Interviewer: The target is the general stress protein CsbD from Bacteriovorax sp., with this sequence: MSTEQHHVSWESVKNKIMHKWKKFEDSDIESMKEDLGMLSEKLQSLYSYPKSKADQEMKEFRTTLEEKPKHH

The starting minibinder is: SWRRRRELRLMEEIIRLLRRLARLSKKNRQKIKDAIELVERVKKEPEKIKEAAENAIEELRKMAKDDKENAELYMEIIRVLRELKAV

Computed backbone of the complex, before any changes:
């Protein structure tokens, strides 16, 4: 899949994660660069979320990354 | 210690009630099972119990809005979770 389809940089995603979830360490953030699916697992372990809430938080976060472009 | 023993008793009661709720609520069954797993997980992590209880309360409140048939059982579990937080 082409990287152009995301419309966001990793630096932008990383900054949003760090702003929203303060408990993540740099190593947690780097693991998410390889697989953003790791967000749910880290939320379960570091925030004591049940799996369904962690999955929902991840889904909602991914939706904010897909927020419409500022241009038409 | 008495505090630790009380925490464990309350968590076991919460798990029993959640298991009963999971049998009664088909629509929320997976979410309830996920809450059981959370409580089981924090039995070994006492420092996380209050955080886990807060999260479980929030999720049960959401579930109760969609499952009014089981409202009394949701509220009973929330009450025991609040008692757990207060230990």
């Amino acid at each position: 899949m082409s990287t152009e389809q995301h419309h966001v940089s990793w630096e932008s995603v990383k900054n949003k994660i760090m702003h929203k979830w303060k408990k993540f360490e740099d190593s947690d953030i780097e693991s998410m660069k390889e697989d953003l699916g790791m967000l749910s697992e880290k939320l379960q372990s570091l925030y004591s979320y049940p799996k369904s809430k962690a999955d929902q938080e991840m889904k909602e976060f991914r939706t904010t990354l897909e927020e419409k472009p500022k241009h038409h | 210690s008495w505090r630790r023993r009380r925490e464990l008793r309350l968590m076991e009661e919460i798990i029993r009630l959640l298991r009963r709720l999971a049998r009664l609520s088909k629509k929320n069954r997976q979410k309830i099972k996920d809450a059981i797993e959370l409580v089981e997980r924090v039995k070994k992590e006492p420092e996380k119990i209050k955080e886990a209880a807060e999260n479980a309360i929030e999720e049960l409140r959401k579930m109760a809005k969609d499952d009014k048939e089981n409202a009394e059982l949701y509220m009973e579990i929330i009450r025991v979770l609040r008692e757990l937080k207060a230990v």

Designer: Every structure and outcome here is a computational prediction, with no laboratory measurement behind it.

Interviewer: The first candidate carries K62E. Is it a tighter or a looser binder than the starting design?

Designer: Tighter, by prediction. Lys62, on the binder's third helix, sits close to the target's Lys53, pairing positive charge with positive charge. Glutamate makes no lasting contact there, so the gain probably comes from relieving repulsion. K62E is carried forward.

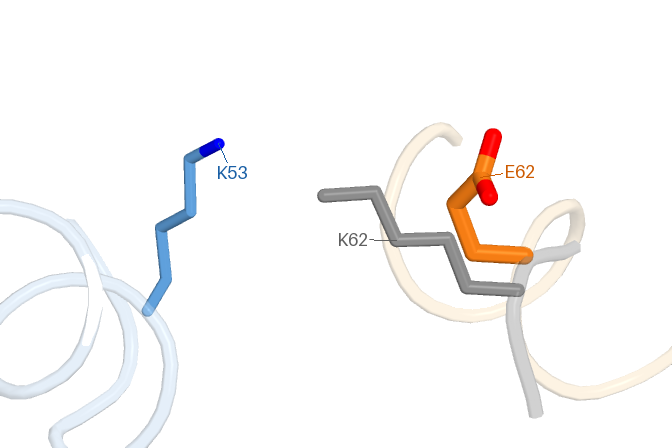
K62E near target Lys53, with the old side chain in gray, the new one in orange and target residues in blue. Throughout, dashed lines are the polar contacts of just the one model drawn; the text follows the consensus of the predictions, so the two can differ.

Interviewer: I'm tempted to drop the candidate combining A35M, L38I, E51P and A52F. Would I miss a better binder?

Designer: No, predicted binding falls sharply, and no reliable complex emerges. Binder Ala35 and Ala52 only graze the target, but Leu38 rests against target Ser48, Tyr49 and Pro50. Binder Glu51 forms a salt bridge with target Lys23, lies against Tyr47 and hydrogen-bonds to Ser48. Proline removes that charge and may distort the helix, though no single substitution can be blamed.

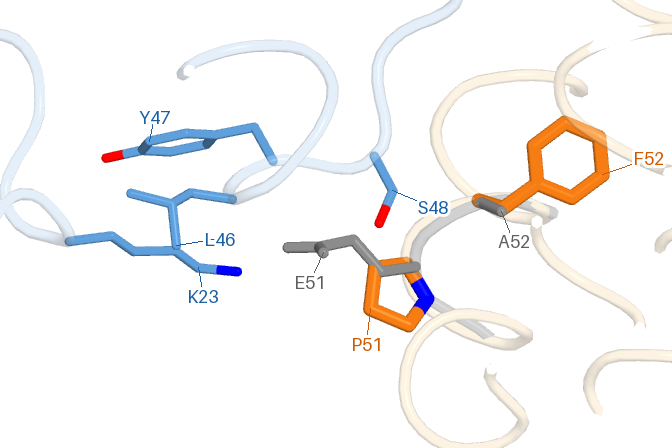
E51P and A52F laid onto the earlier pose, with target Lys23, Leu46, Tyr47 and Ser48.

Interviewer: Is the binder improved by D34Y?

Designer: It appears not; predicted binding is far worse. Asp34, on the binder's second helix, sits against target Lys51 and hydrogen-bonds to Ser52, including its backbone. With tyrosine, the binding arrangement becomes uncertain. A bulky, neutral ring is presumably a poor replacement for a short acid beside a lysine.

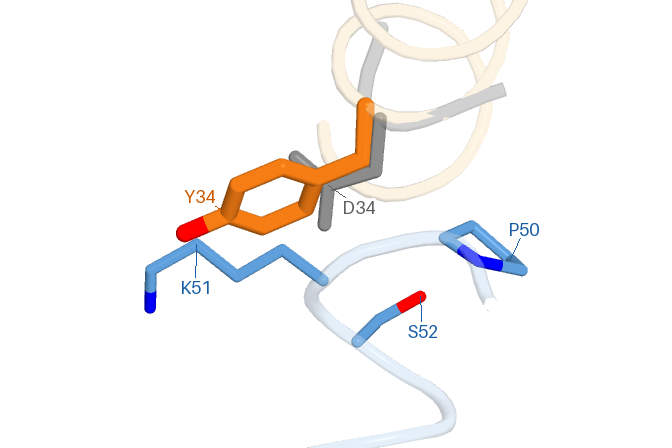
D34Y laid onto the earlier pose, with target Pro50, Lys51 and Ser52.

Interviewer: Is binding worse or better with R19E?

Designer: Better, as modelled. Neither arginine nor glutamate at this first-helix position keeps in touch with the target, so contacts don't explain it. A less positive binder might suit the lysines around the site, but that is conjecture. R19E joins K62E in the best design so far.

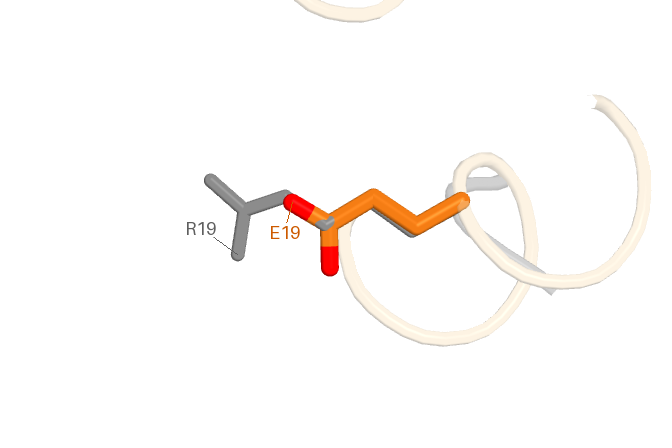
R19E, with no target residue near enough to draw.

Interviewer: How does L81V stack up against the best design so far?

Designer: Far behind it in predicted binding. Position 81 is on the binder's fourth helix and has no persistent target contact either way. Valine is smaller and less comfortable in helices than leucine, so it may unsettle the binder's own fold.

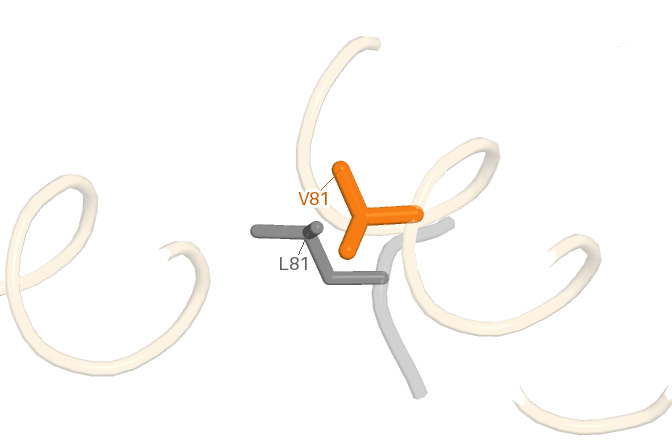
L81V, with no target residue within drawing range.

Interviewer: Does N55D make a tighter or a looser binder?

Designer: Much looser, the prediction says, with no dependable placement on the target. Asn55, on the binder's third helix, hydrogen-bonds to the backbone of target Tyr47 and Ser48 and leans on Tyr49. Aspartate is nearly the same shape but cannot donate hydrogen bonds, and it would likely put a negative charge near backbone oxygens.

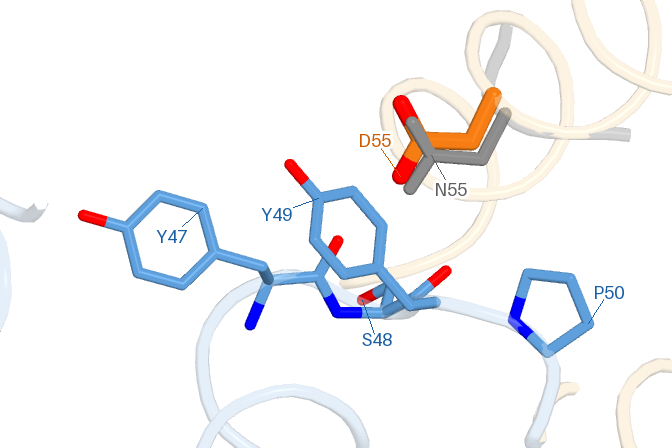
N55D laid onto the earlier pose, with target Tyr47, Ser48, Tyr49 and Pro50.

Interviewer: Suppose I leave out the candidate with S1N, K33M, K48N and A53V. Do I lose a better binder?

Designer: No, it is predicted to bind far worse. Binder Lys48 hydrogen-bonds to the backbone of target Ser45, whereas the shorter asparagine only brushes target Ser48. Binder Glu51 also loses its hydrogen bond to that Ser48. The other substituted positions have no regular target contact, which makes K48N a suspect, although it isn't isolated.

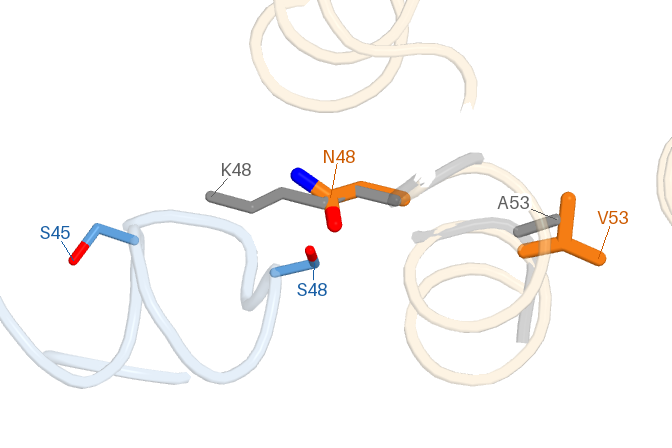
K48N and A53V, with target Ser45 and Ser48.

Interviewer: Does L38K improve the binder?

Designer: Apparently not; computed binding drops steeply, and the complex is no longer well defined. Leu38, on the binder's second helix, covers target Ser48, Tyr49 and Pro50. Lysine probably fares badly because it brings a charge to a spot suited to nonpolar packing.

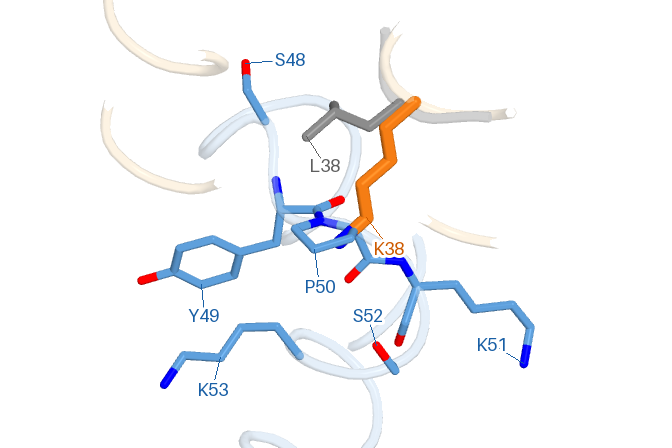
L38K laid onto the earlier pose, with target Ser48 through Lys53.

Interviewer: With E59M, is binding worse or better?

Designer: Worse, in the prediction. Glu59, on the binder's third helix, lies against target Lys53, while methionine settles against Pro50 instead. That nonpolar contact seemingly doesn't repay the loss of an acid beside the lysine.

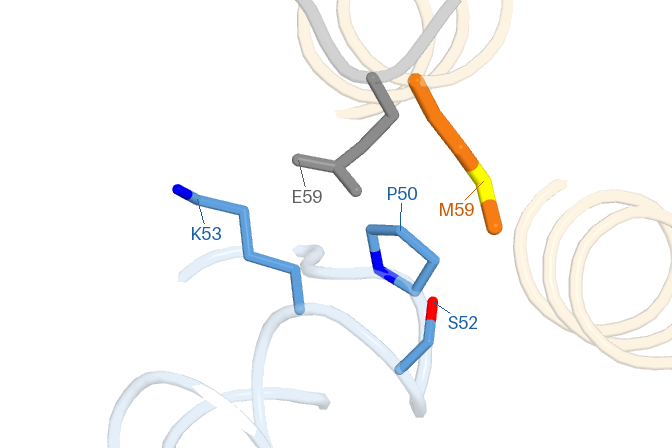
E59M, with target Pro50, Ser52 and Lys53.

Interviewer: Where does L38E stand against the best design so far?

Designer: A long way behind in modelled binding, with no trustworthy arrangement to replace leucine's packing on target Ser48, Tyr49 and Pro50. Both signs of charge now fare badly here, which suggests that this patch wants a hydrophobic partner.

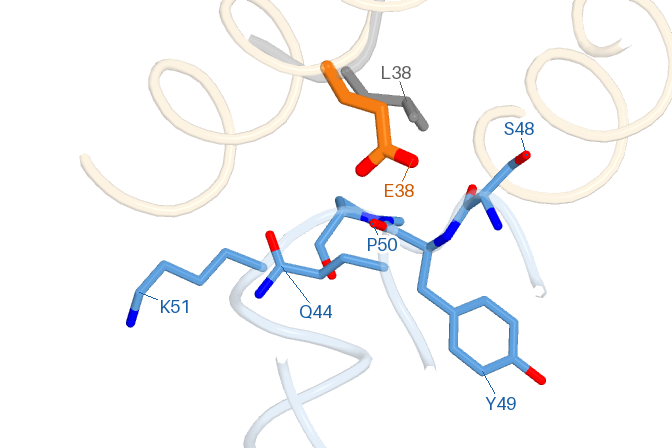
L38E laid onto the earlier pose, with target Gln44 and Ser48 through Lys51.

Interviewer: Take W2Y, A35L, E45Q and E58D together. Tighter or looser?

Designer: Tighter, as computed. Ala35, on the binder's second helix, hardly reaches target Pro50, while the longer leucine packs against its ring. Binder positions 2, 45 and 58 have no sustained target contact before or after. The added packing is a plausible cause, but the credit belongs to the group, and all four substitutions are carried forward.

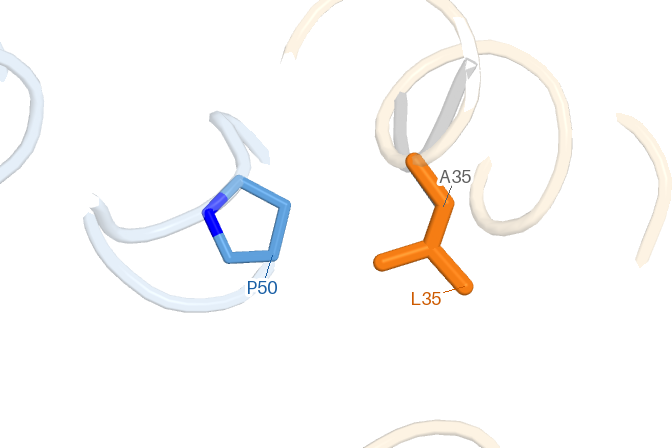
A35L, with target Pro50.

Interviewer: If I skip E72K, am I passing over a better binder?

Designer: No, predicted binding is about the same, so Glu72 stays. Neither side chain at this fourth-helix position engages the target. Evidently not every charge reversal on the binder matters.

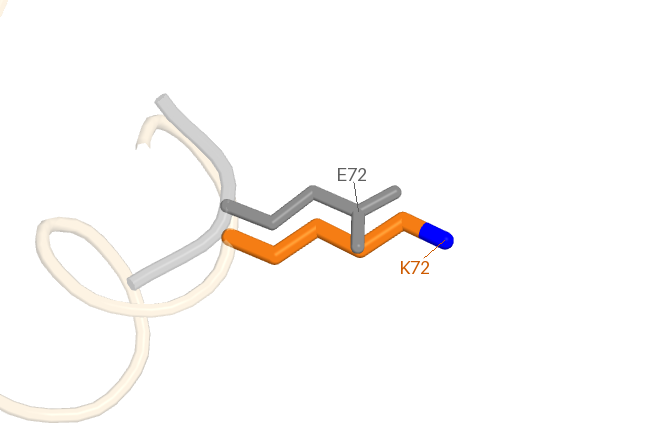
E72K, with no target residue close enough to show.

Interviewer: Is the updated design improved by N55D?

Designer: It appears not; predicted binding is again far worse, with no convincing complex. The binder's Asn55 still bonds to the backbone of target Tyr47 and Ser48, and the newer substitutions apparently can't compensate for losing its amide.

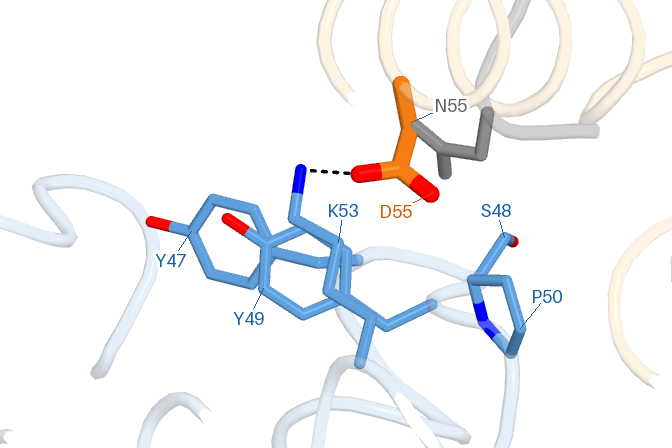
N55D, with target Tyr47 through Pro50 and Lys53.

Interviewer: Is binding worse or better with L38I, R41M, K48I and E51A combined?

Designer: Far worse by prediction, and the binder finds no clear position. Its Arg41 hydrogen-bonds to the backbone of target Gln44 and Tyr49, its Lys48 to that of Ser45, and its Glu51 pairs with target Lys23. Nonpolar replacements can't make those side-chain bonds, while isoleucine reshapes the packing at position 38. Their separate costs are unknown.

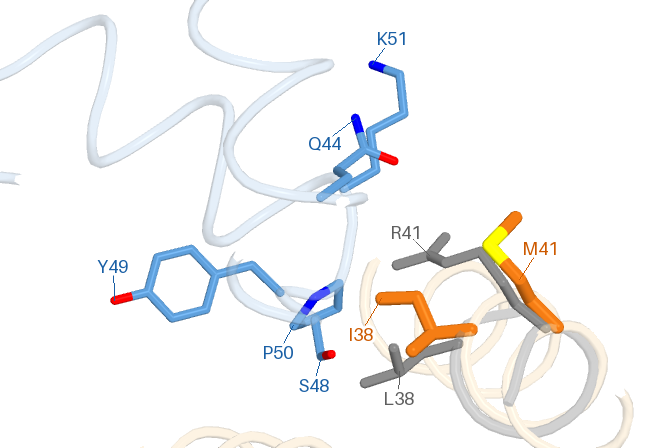
L38I and R41M laid onto the earlier pose, with target Gln44 and Ser48 through Lys51.

Interviewer: How does E59D compare with the best design so far?

Designer: It falls behind in expected binding. Aspartate keeps the charge but gives up glutamate's contact with target Lys53, only skimming Pro50 and Ser52. Reach seems to matter here as well as charge.

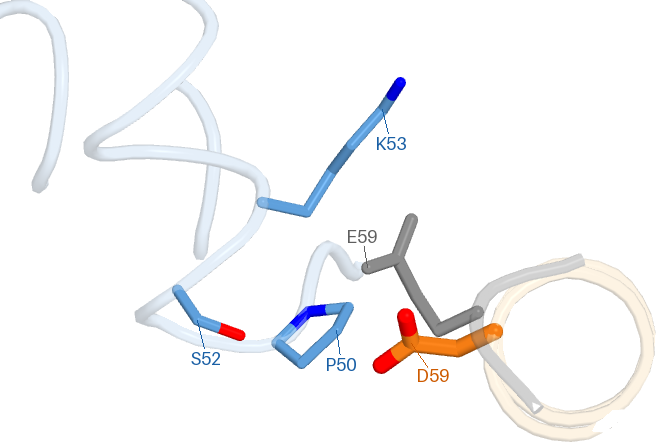
E59D, with target Pro50, Ser52 and Lys53.

Interviewer: Is the E54Q candidate tighter or looser?

Designer: Neither; predicted affinity is about level, and Glu54 remains. It neighbors Asn55 on the binder's third helix, but neither the acid nor the amide holds a target contact, which may explain the indifference.

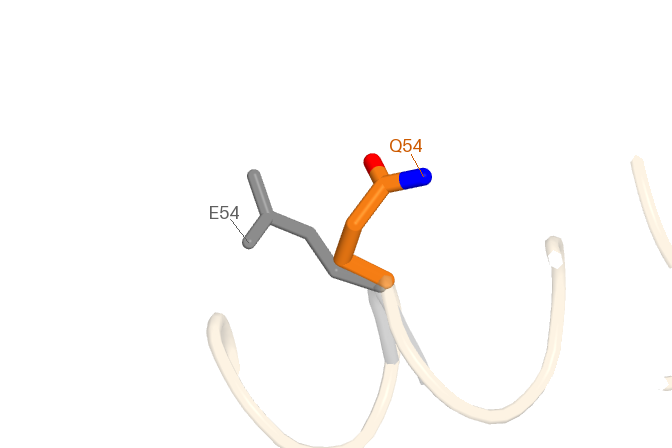
E54Q, with no target residue near enough to draw.

Interviewer: Would dropping M11A from the panel cost me a better binder?

Designer: No, it is expected to bind about as well, and Met11 is retained. Neither methionine nor alanine at this first-helix position has a stable target contact, and the binder seems to tolerate the smaller side chain.

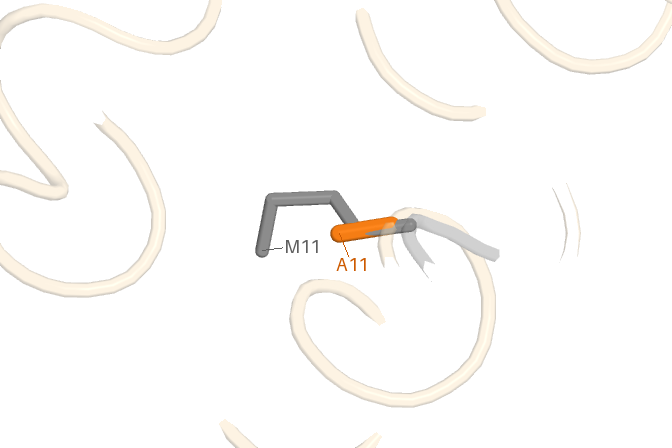
M11A, with no target residue within drawing range.

Interviewer: Is the binder improved by E59K?

Designer: It seems not; modelled binding is far worse, and its placement becomes unreliable. The substitution puts a positive charge where glutamate meets target Lys53. Repulsion would explain why lysine does more harm than methionine or aspartate, which merely lose that contact.

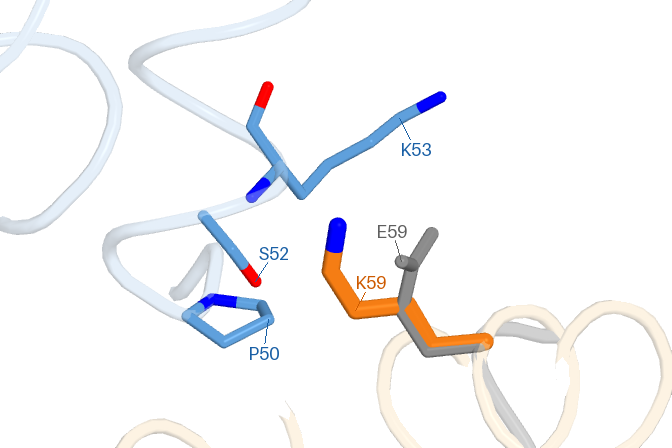
E59K laid onto the earlier pose, with target Pro50, Ser52 and Lys53.

Interviewer: And is binding worse or better with L38F?

Designer: Much worse, as predicted, with no credible complex. Phenylalanine is hydrophobic, but its broad, rigid ring may not fit where leucine meets target Ser48, Tyr49 and Pro50. Taken with lysine and glutamate, this suggests that the position needs both a nonpolar side chain and a particular shape.

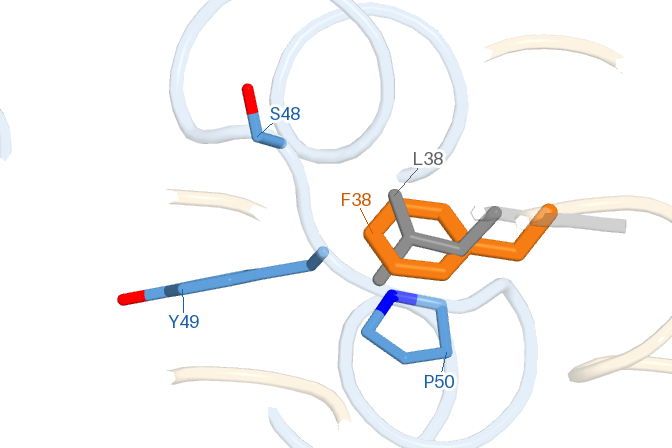
L38F, with target Ser48, Tyr49 and Pro50.

Interviewer: Which design comes out best overall?

Designer: The one carrying W2Y, R19E, A35L, E45Q, E58D and K62E. It is predicted to bind far better than the start, with a confidently modelled interface. Its sequence is: SYRRRRELRLMEEIIRLLERLARLSKKNRQKIKDLIELVERVKKQPEKIKEAAENAIDELREMAKDDKENAELYMEIIRVLRELKAV

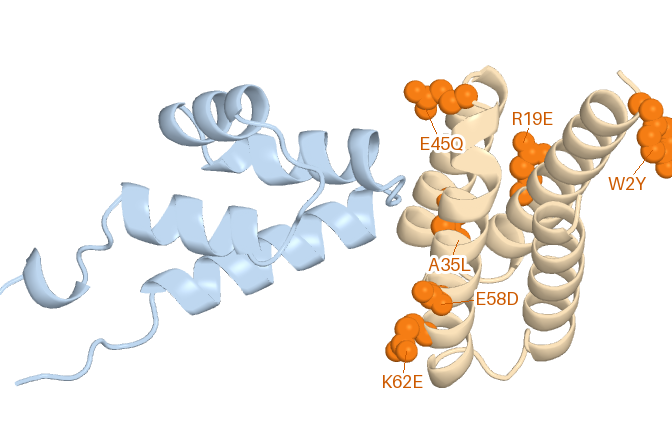
The whole final complex, with the target in pale blue, the binder in pale orange and side chains that differ from the start as orange spheres.

Interviewer: What does this target want from a binder?

Designer: The predictions favor a binder whose second and third helices meet the target from Gln44 to Lys53. They favor leucine at binder position 38, against target Ser48, Tyr49 and Pro50, with Leu35 possibly adding useful packing on Pro50.

Around that, they favor hydrogen bonds to the target's backbone from a short acid at Asp34, an amide at Asn55 and long, basic side chains at Arg41 and Lys48. Binder Glu51 pairs with target Lys23, and Glu59 supplies an acid long enough to reach target Lys53. The evidence for Leu35, Arg41, Lys48 and Glu51 comes only from their contacts and from combined substitutions.

The things to avoid are positive charge at binder positions 59 and 62, charge or a large ring at 38, tyrosine at 34 and aspartate at 55. Positions away from the interface can count too, since the predictions prefer glutamate to arginine at 19 and leucine to valine at 81.